Mutating a minibinder against an Lcl C-terminal domain-containing protein

The target is an Lcl C-terminal domain-containing protein from Alphaproteobacteria.

Target sequence: MTGFRATFLAGLMTVTAFLATPALAQGTTHMARDHLVIDLRFGIEWLRCTVGQVWNGTTCVGDVVRLDHEQIAIAISQAGEQLGEGWRLPTLDELEGLLCKHCEKLSYSRPRAMIDSDIFPETVSEPYWTGQQNGLSRRHYFSVNFFNGWTYGRFLPTQPLAVRLVRDRK

Starting binder sequence: MSEIDKKFFELAREILFAIRGFDQKEMTKFFKKLIKDEEAFDLFYAFLNMGPIEEKLKQFSEEEKARLIKIMKKVLDEMEKELK

Predicted structure:
């Protein structure tokens, strides 16, 4: 009876380490949890729905609202009141991380958005704001377009675009 | 919808769907070779990156739409030669 403890622990550790090899890491960077999506790569969490929509327990319902940066500041304040503090626009790298150029064939949106619609349902196939200023043209901010997967750095902050909010995880 | 709006819509739809799935860097090189005037290039590139076509119709002036129609015709002609 005393020998089974050492053998059992050694066997479990070996099997667990082998089963935990990185072959599964590619498909698990985003985990949907009700109205939130946990982003393991950046240590952030996303609102699952685009601003203007509401999570109904199954999908995002309602119309997307296009906002300029002044209106986004109001939306962030409202999200803070309703959902807790820390909401912000994503960085360029964070928002580009949602692109799935192969997912266009799996999207049910019209036109199809380049995003995993099982994780982010009802994403519009349009440009979305980042909070990242263009260092080469400081009056402009970057956006990511989910229609074609392109980054654009020449929108003024007065341009209304779709918005997905993010916050840092604790 | 005006005749200009109908032409704009037709050309816009054709270009936007034709460039889906192409690499941005390579497409940008192609457009820069084709559209030498910096103001015209910036107008066209903004058009490529704006929202759905119906929103594009609302956001461009009649003058800008007329300029974009000329640019889009040239781009479509060259895309048929180079990307096929």
């Amino acid at each position: 009876m005393t020998g089974f403890r050492a053998t059992f622990l050694a066997g479990l550790m070996t099997v667990t380490a082998f089963l935990a090899t990185p072959a599964l890491a590619q498909g698990t960077t985003h985990m949907a949890r009700d109205h939130l999506v946990i982003d393991l790569r950046f240590g952030i969490e996303w609102l699952r729905c685009t601003v203007g929509q509401v999570w109904n327990g199954t999908t995002c319902v309602g119309d997307v609202v296009r906002l300029d940066h002044e209106q986004i500041a109001i939306a962030i304040s409202q999200a803070g009141e309703q959902l807790g503090e820390g909401w912000r626009l994503p960085t360029l790298d964070e928002l580009e991380g949602l692109l799935c150029k192969h997912c266009e064939k799996l999207s049910y949106s019209r036109p199809r958005a380049m995003i995993d619609s099982d994780i982010f349902p009802e994403t519009v196939s349009e440009p979305y704001w980042t909070g990242q200023q263009n260092g080469l043209s400081r009056r402009h901010y970057f956006s990511v377009n989910f229609f074609n997967g392109w980054t654009y750095g020449r929108f003024l902050p007065t341009q209304p675009l779709a918005v997905r909010l993010v916050r840092d995880r604790k | 919808m005006s005749e200009i709006d109908k032409k704009f819509f037709e050309l816009a739809r054709e270009i936007l769907f034709a460039i889906r799935g192409f690499d941005q860097k390579e497409m940008t090189k192609f457009f820069k070779k084709l559209i030498k005037d910096e103001e015209a290039f910036d107008l066209f590139y903004a058009f490529l990156n704006m929202g759905p076509i119906e929103e594009k119709l609302k956001q461009f002036s009649e003058e800008e739409k007329a300029r974009l129609i000329k640019i889009m015709k040239k781009v479509l002609d060259e895309m048929e030669k180079e990307l096929k």

All structures and effects described here were computed, and none was measured by experiment.

Round 1. In the presence of valine in place of the binder's Leu48, predicted binding to the target appeared enhanced. Both side chains, on helix 3, rested against target Trp150, while the binder's Met50 lost its contact with target Phe155. Valine is hydrophobic like leucine but shorter, and may have fitted more comfortably beside the broad tryptophan ring. This variant became the current lead.

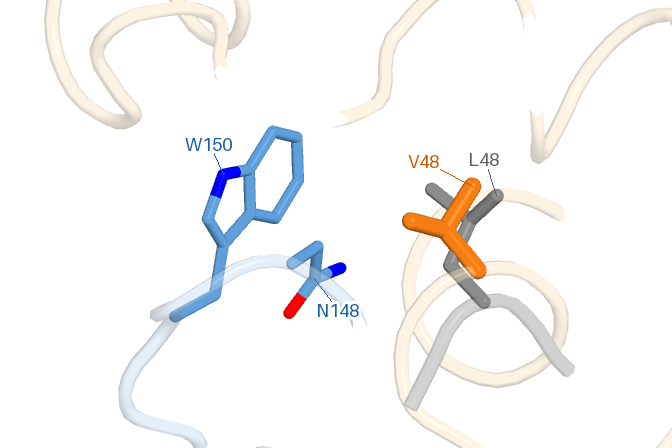
Valine in place of Leu48 near target Asn148 and Trp150, with the old side chain gray, the new one orange and target residues blue. Each close-up shows one of several predicted models, with close polar atoms joined by dashes; the text counts only contacts that most of the models share.

Round 2. Following the introduction of proline in place of Phe31, the target was predicted to be bound far worse than by the current lead. Phe31, on binder helix 2, had leaned on target Trp150, and the variant yielded no reliable model of the complex. Proline probably did double damage, removing an aromatic contact and disrupting the helix's backbone hydrogen bonding.

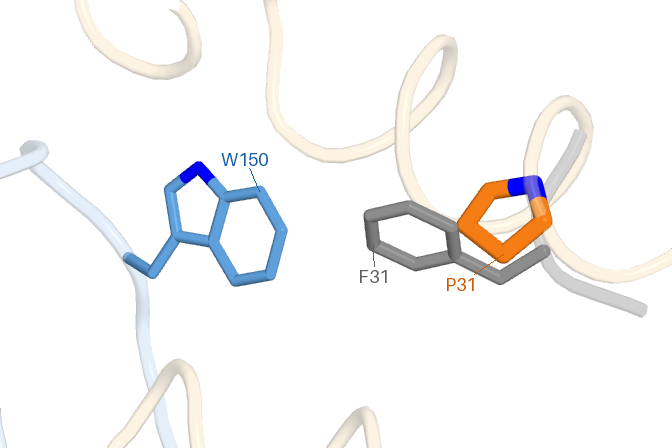
Proline in place of Phe31, with target Trp150.

Round 3. Engineered into the current lead, tyrosine in place of Phe31 loosened predicted binding. The ring still met target Trp150, so no lost contact explained the result. The added hydroxyl may have been hard to accommodate in nonpolar surroundings. Phenylalanine stayed.

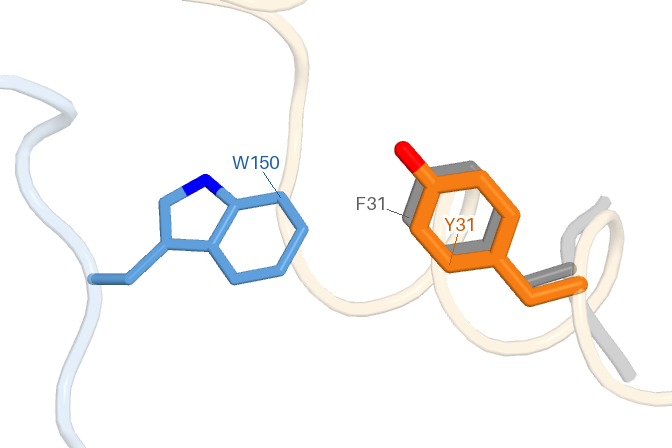
Tyrosine in place of Phe31, with target Trp150.

Round 4. Taken alone, lysine in place of Ala46 gave a variant that, by prediction, might well bind more tightly than the current lead. This helix 3 position only grazed target Tyr152 before and after, but the binder's Met50 regained its contact with target Phe155. The benefit may therefore have come indirectly, through a small adjustment of the helix. Lys46 joined Val48 in the current lead.

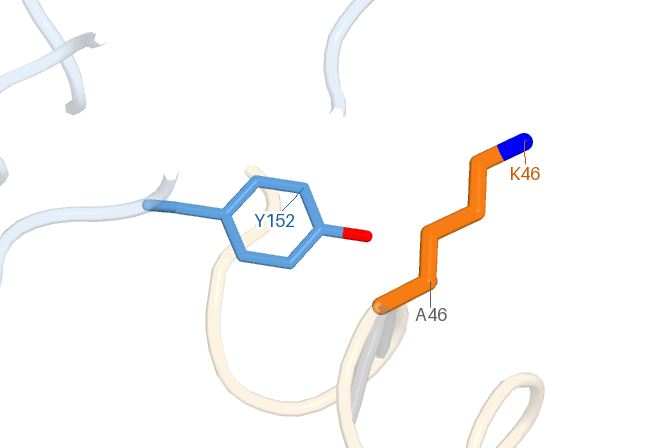
Lysine in place of Ala46 near target Tyr152, with the old binder overlaid on the new pose.

Round 5. The variant with histidine in place of Asn49 was expected to bind about as well as the current lead. Asparagine, on helix 3, had lain against target Tyr152, and histidine reached target Trp150 as well. A flat, polar ring seemed acceptable among these aromatics, but the added contact brought no clear gain, and the mutation was not kept.

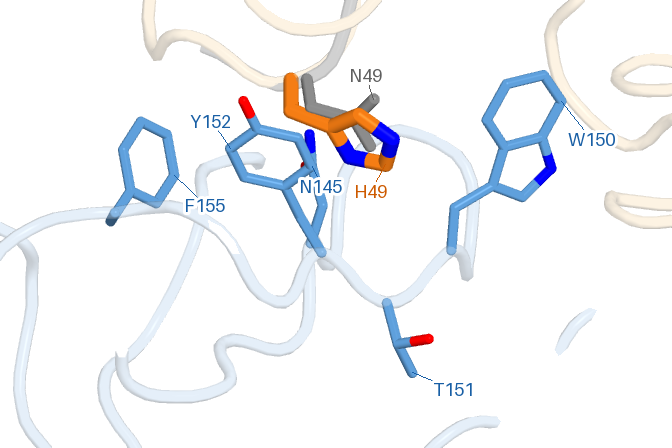
Histidine in place of Asn49, with target Asn145, Trp150, Tyr152 and Phe155.

Round 6. With tryptophan in place of Phe17, lysine in place of Arg20, alanine in place of Glu82 and asparagine in place of Leu83, the computed verdict was that binding worsened. On helix 1, tryptophan kept Phe17's contacts with target Pro111 and Phe147 but lost target Leu106. In the following loop, Arg20 had hydrogen-bonded to the backbone of target Glu104, Arg112 and Phe147, whereas lysine held only Phe147. Lysine's single amino group cannot bridge as widely as arginine's guanidinium, a plausible but unisolated cause. Positions 82 and 83 made no lasting target contact. The current lead stood.

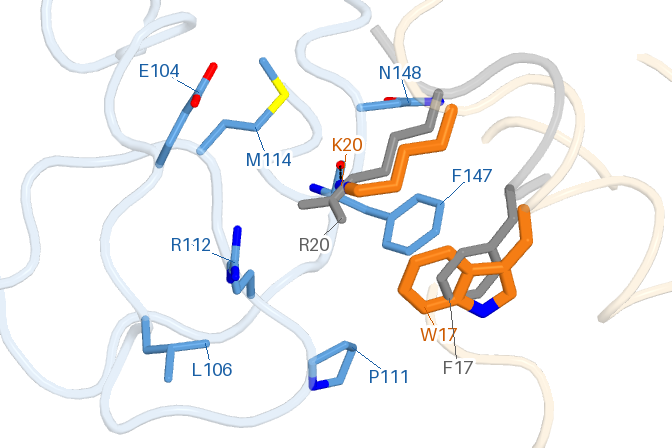
Lysine in place of Arg20 and tryptophan in place of Phe17, with target Glu104, Leu106, Pro111, Arg112 and Phe147.

Round 7. In the presence of tyrosine in place of Phe17, leucine in place of Met27, aspartate in place of Glu78 and tyrosine in place of Glu80, predicted binding appeared greatly diminished. No dependable pose emerged. Phe17 had contacted target Leu106, Pro111 and Phe147, and Met27, on helix 2, had pressed on target Trp150. The helix 5 glutamates had no stable target contacts. Blame could not be assigned, and all were dropped.

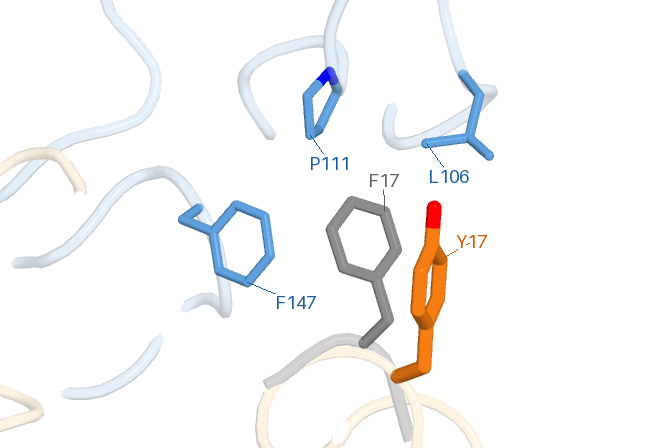
Tyrosine in place of Phe17, overlaid on the earlier design's pose, with target Leu106, Pro111 and Phe147.

Round 8. Following mutation to leucine in place of Ile19, valine in place of Phe22, threonine in place of Val48 and tyrosine in place of Gly51, the target was expected to be bound worse than by the current lead. Position 19 kept its packing against target Trp150, and position 22 its backbone hydrogen bond to that residue. Threonine traded valine's Trp150 contact for a backbone hydrogen bond with target Asn148. Tyr51 reached target Pro111 and Phe147, where the loop glycine had only brushed target Pro127. Lost nonpolar packing or a stiffer loop may have outweighed these additions. None was kept.

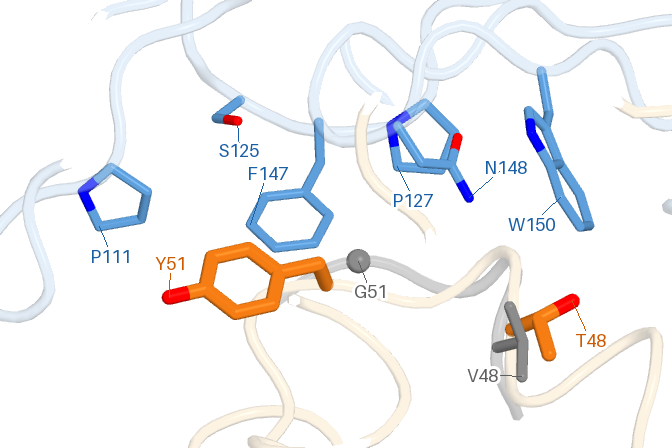
Threonine in place of Val48 and tyrosine in place of Gly51, with target Pro111, Pro127, Phe147, Asn148 and Trp150.

Round 9. Engineered into the current lead, leucine in place of Glu55 greatly loosened predicted binding. The binder could no longer be placed with confidence, although Glu55, on helix 4, had made no consistent target contact. The contacts left this unexplained, though replacing a charge with a hydrophobe may have unsettled the binder itself.

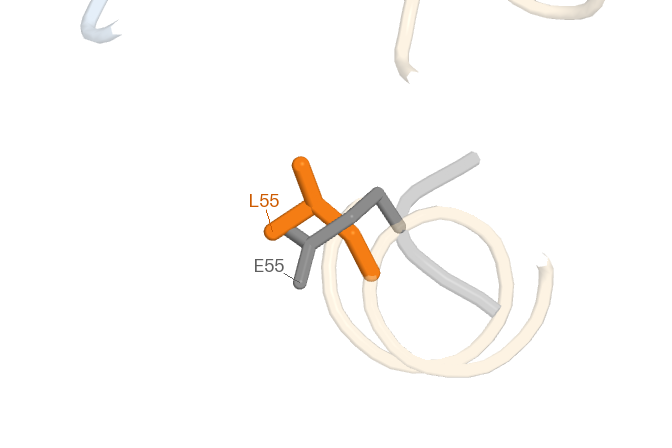
Leucine in place of Glu55, with no target residue near enough to draw.

Round 10. Taken together, glutamate in place of each of Arg13, Asp23 and Met50, and alanine in place of Lys46, gave a variant predicted to bind less tightly than the current lead. Salt bridges appeared from binder Glu23 to target Lys101 and from binder Arg20 to target Glu104, while position 13 remained out of steady contact. However, Glu50 put a charge against target Phe155, a ring that should prefer methionine, and Ala46, still skimming target Tyr152, undid round 4. Either could have offset the salt bridges. The set was discarded.

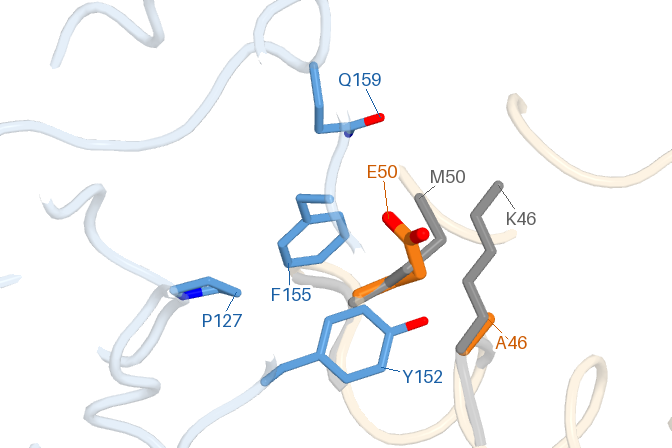
Glutamate in place of Met50 and alanine in place of Lys46, with target Pro127, Tyr152, Phe155 and Gln159.

Round 11. The variant with valine in place of Ala18, leucine in place of Arg20, alanine in place of Glu26 and aspartate in place of Glu78 was expected to bind far less avidly than the current lead. It had no trustworthy pose. Of these residues, only Arg20 had steadily engaged the target, and a leucine side chain cannot supply its hydrogen bonds to the target backbone. That made it the natural suspect, without proof, and the current lead was retained.

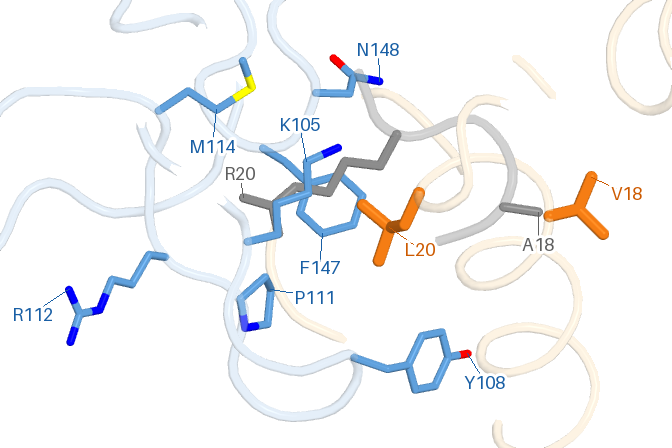
Leucine in place of Arg20 and valine in place of Ala18, with target Pro111, Arg112, Phe147 and Asn148.

Round 12. With alanine in place of Leu16, glutamine in place of Phe30, arginine in place of Lys46 and isoleucine in place of Val48, the computed verdict was that binding worsened sharply. Positions 16, 46 and 48 kept their respective target neighbors, Phe147, Tyr152 and Trp150, and binder Arg20 gained a salt bridge to target Glu104. Alanine offers Phe147 less surface, however, and Phe30, though not a steady target contact, may have supported the binder's core. The cause stayed unresolved, and nothing was carried forward.

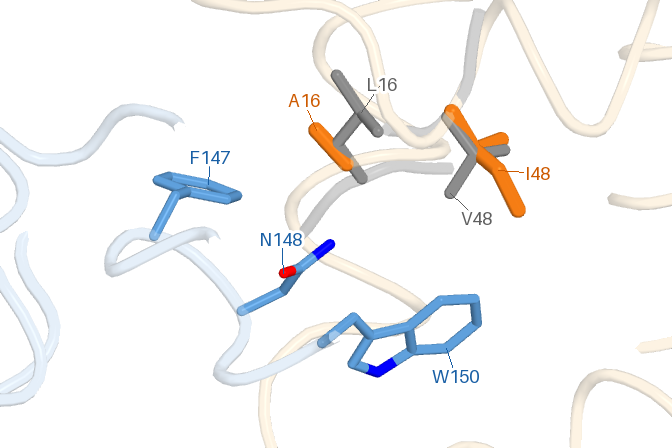
Isoleucine in place of Val48 and alanine in place of Leu16, with target Phe147, Asn148 and Trp150.

Round 13. In the presence of aspartate in place of Glu80, modelled binding appeared greatly diminished. Neither residue, on helix 5, held a target contact, yet the pose shifted and binder Arg20 stopped packing against target Glu104. Aspartate suits helices less well than glutamate, but the contacts did not account for so large an effect. Glu80 stayed.

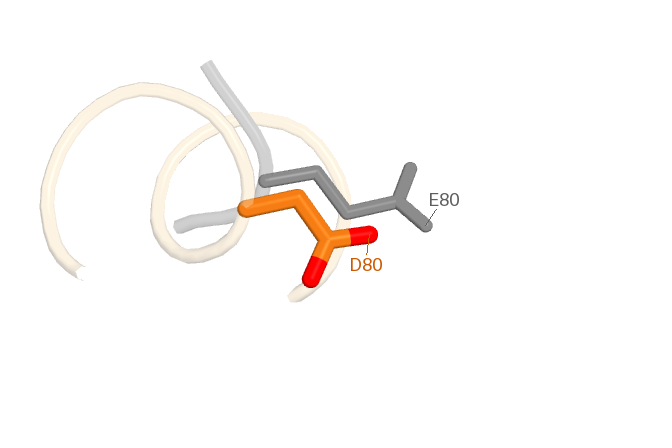
Aspartate in place of Glu80, with the old binder overlaid on the new pose and no target residue near enough to draw.

Round 14. Following the introduction of glutamine in place of Asn49, the target was predicted to be bound far worse than by the current lead. Asparagine had rested on target Tyr152, and glutamine gave no credible complex. Since histidine had been tolerated, size alone was an unlikely reason. Glutamine's longer, more flexible chain may have misplaced the amide.

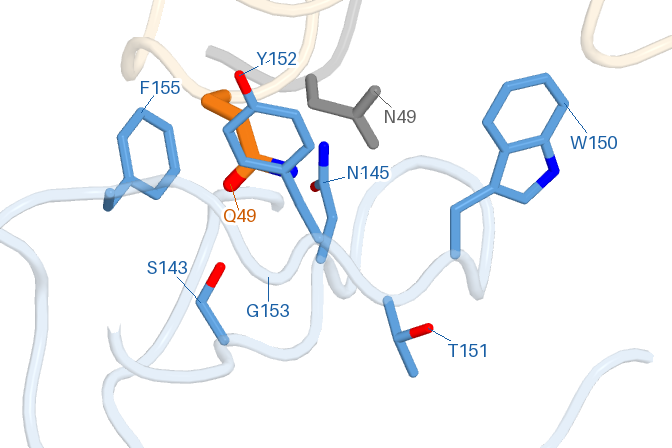
Glutamine in place of Asn49, overlaid on the earlier design's pose, with target Asn145, Trp150, Tyr152 and Phe155.

Round 15. Engineered into the current lead, asparagine in place of Gln24 severely loosened predicted binding. Gln24, on helix 2, had lain against target Trp150 and hydrogen-bonded to the backbone of target Thr151. The variant's pose was too uncertain to read, but an amide held one carbon closer probably could not do both jobs.

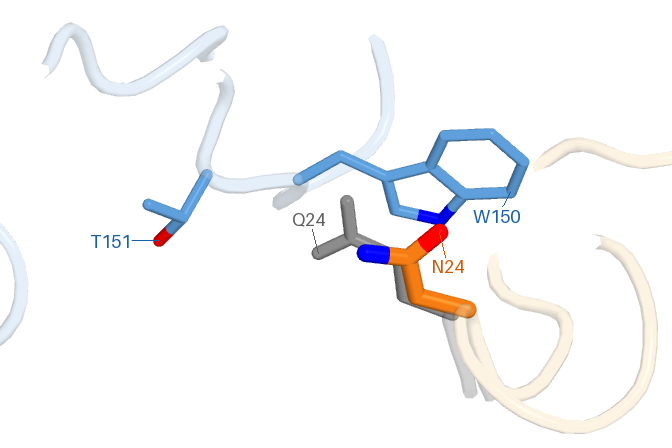
Asparagine in place of Gln24, with target Trp150 and Thr151.

Round 16. Taken alone, isoleucine in place of Asp23 gave a variant expected to bind far less tightly than the current lead. No convincing pose was found, though Asp23 had lacked a persistent target contact. Aspartate just before a helix often caps it, so isoleucine may have destabilized the start of helix 2, which carried Gln24.

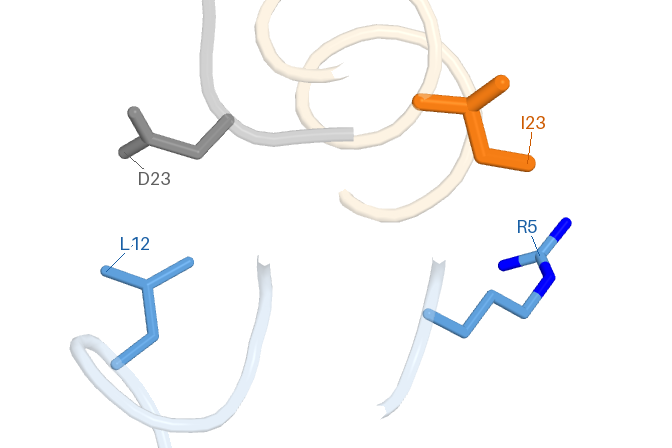
Isoleucine in place of Asp23, overlaid on the earlier design's pose, with target Arg5 and Leu12.

Round 17. The variant with valine in place of Gln24, alanine in place of Glu26, phenylalanine in place of Asn49 and arginine in place of Glu82 was predicted to bind far less avidly than the current lead. Its placement was unreliable. Valine could not reproduce Gln24's hydrogen bond to target Thr151, and phenylalanine may have crowded target Tyr152. Both glutamates had been without steady target contacts. No mutation could be singled out, and none was adopted.

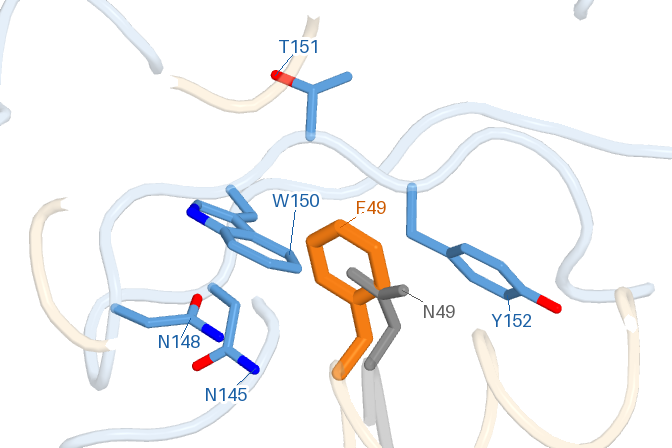
Phenylalanine in place of Asn49, with target Asn145, Trp150 and Tyr152.

Round 18. With phenylalanine in place of Leu16, tyrosine in place of Phe17, lysine in place of Phe22 and histidine in place of Asn49, the computed verdict was that binding improved. The pose shifted. Phe16 and Tyr17 both met target Phe147, although position 17 lost target Leu106 and Pro111. Lys22 preserved the backbone hydrogen bond to target Trp150. His49 nestled against target Trp150, Tyr152 and Phe155 and made a backbone hydrogen bond with target Asn145. In the binder's next loop, Gly51 also bonded to target Asn145, Pro52 reached target Phe147, and Ile53 reached target Glu126. Histidine alone had been neutral, so the gain apparently needed one or more of its companions. All four entered the current lead.

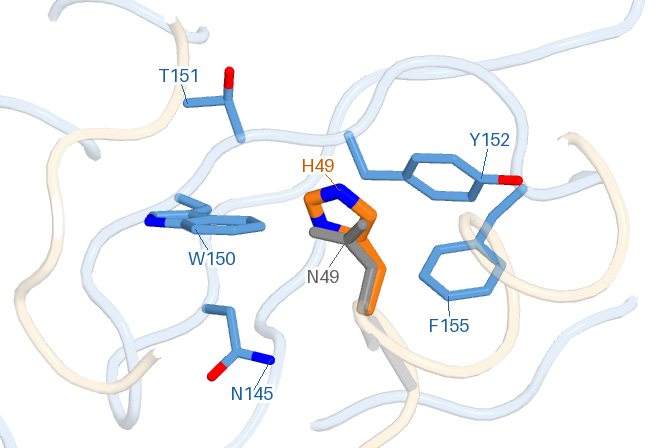
Histidine in place of Asn49, with target Asn145, Trp150, Tyr152 and Phe155.

The round 18 variant was the best overall, with a confidently modelled interface and far better predicted binding than the starting design. It carried Phe16, Tyr17, Lys22, Lys46, Val48 and His49.

Final binder sequence: MSEIDKKFFELAREIFYAIRGKDQKEMTKFFKKLIKDEEAFDLFYKFVHMGPIEEKLKQFSEEEKARLIKIMKKVLDEMEKELK

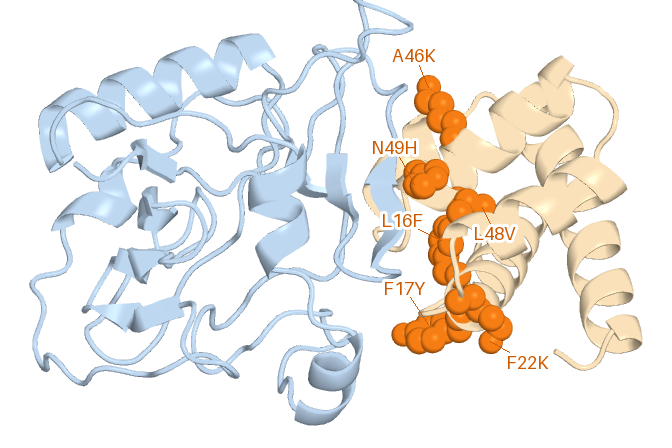
The whole final complex, with the target pale blue, the binder pale orange and side chains that differ from the start as orange spheres.

The predictions favored a binder that covered the target's aromatic residues. Target Trp150 was central, surrounded by hydrophobic binder residues Ile19, Met27, Phe31 and Val48, with phenylalanine preferred to tyrosine at 31 and valine to leucine at 48. Target Phe147 took the binder's aromatic rings at 16 and 17, along with Arg20 and Pro52. Target Tyr152 and Phe155 were covered by helix 3, through Tyr45, Lys46, the compact polar ring of His49 and the nonpolar Met50.

Around that patch, the predictions favored polar side chains long enough to reach the target backbone: Arg20 to target Arg112, and Gln24 to target Thr151. In the final model, binder Gln59 also hydrogen-bonded to target Gln159, and binder Lys56 formed a salt bridge with target Glu126 despite the like charge of nearby target Arg66.

The predictions argued against proline at binder position 31, shortening Gln24, glutamine at 49 and, less directly, replacing Arg20. They also disfavored hydrophobes in place of Asp23 or Glu55 and aspartate in place of Glu80, so even positions without a steady target contact called for care.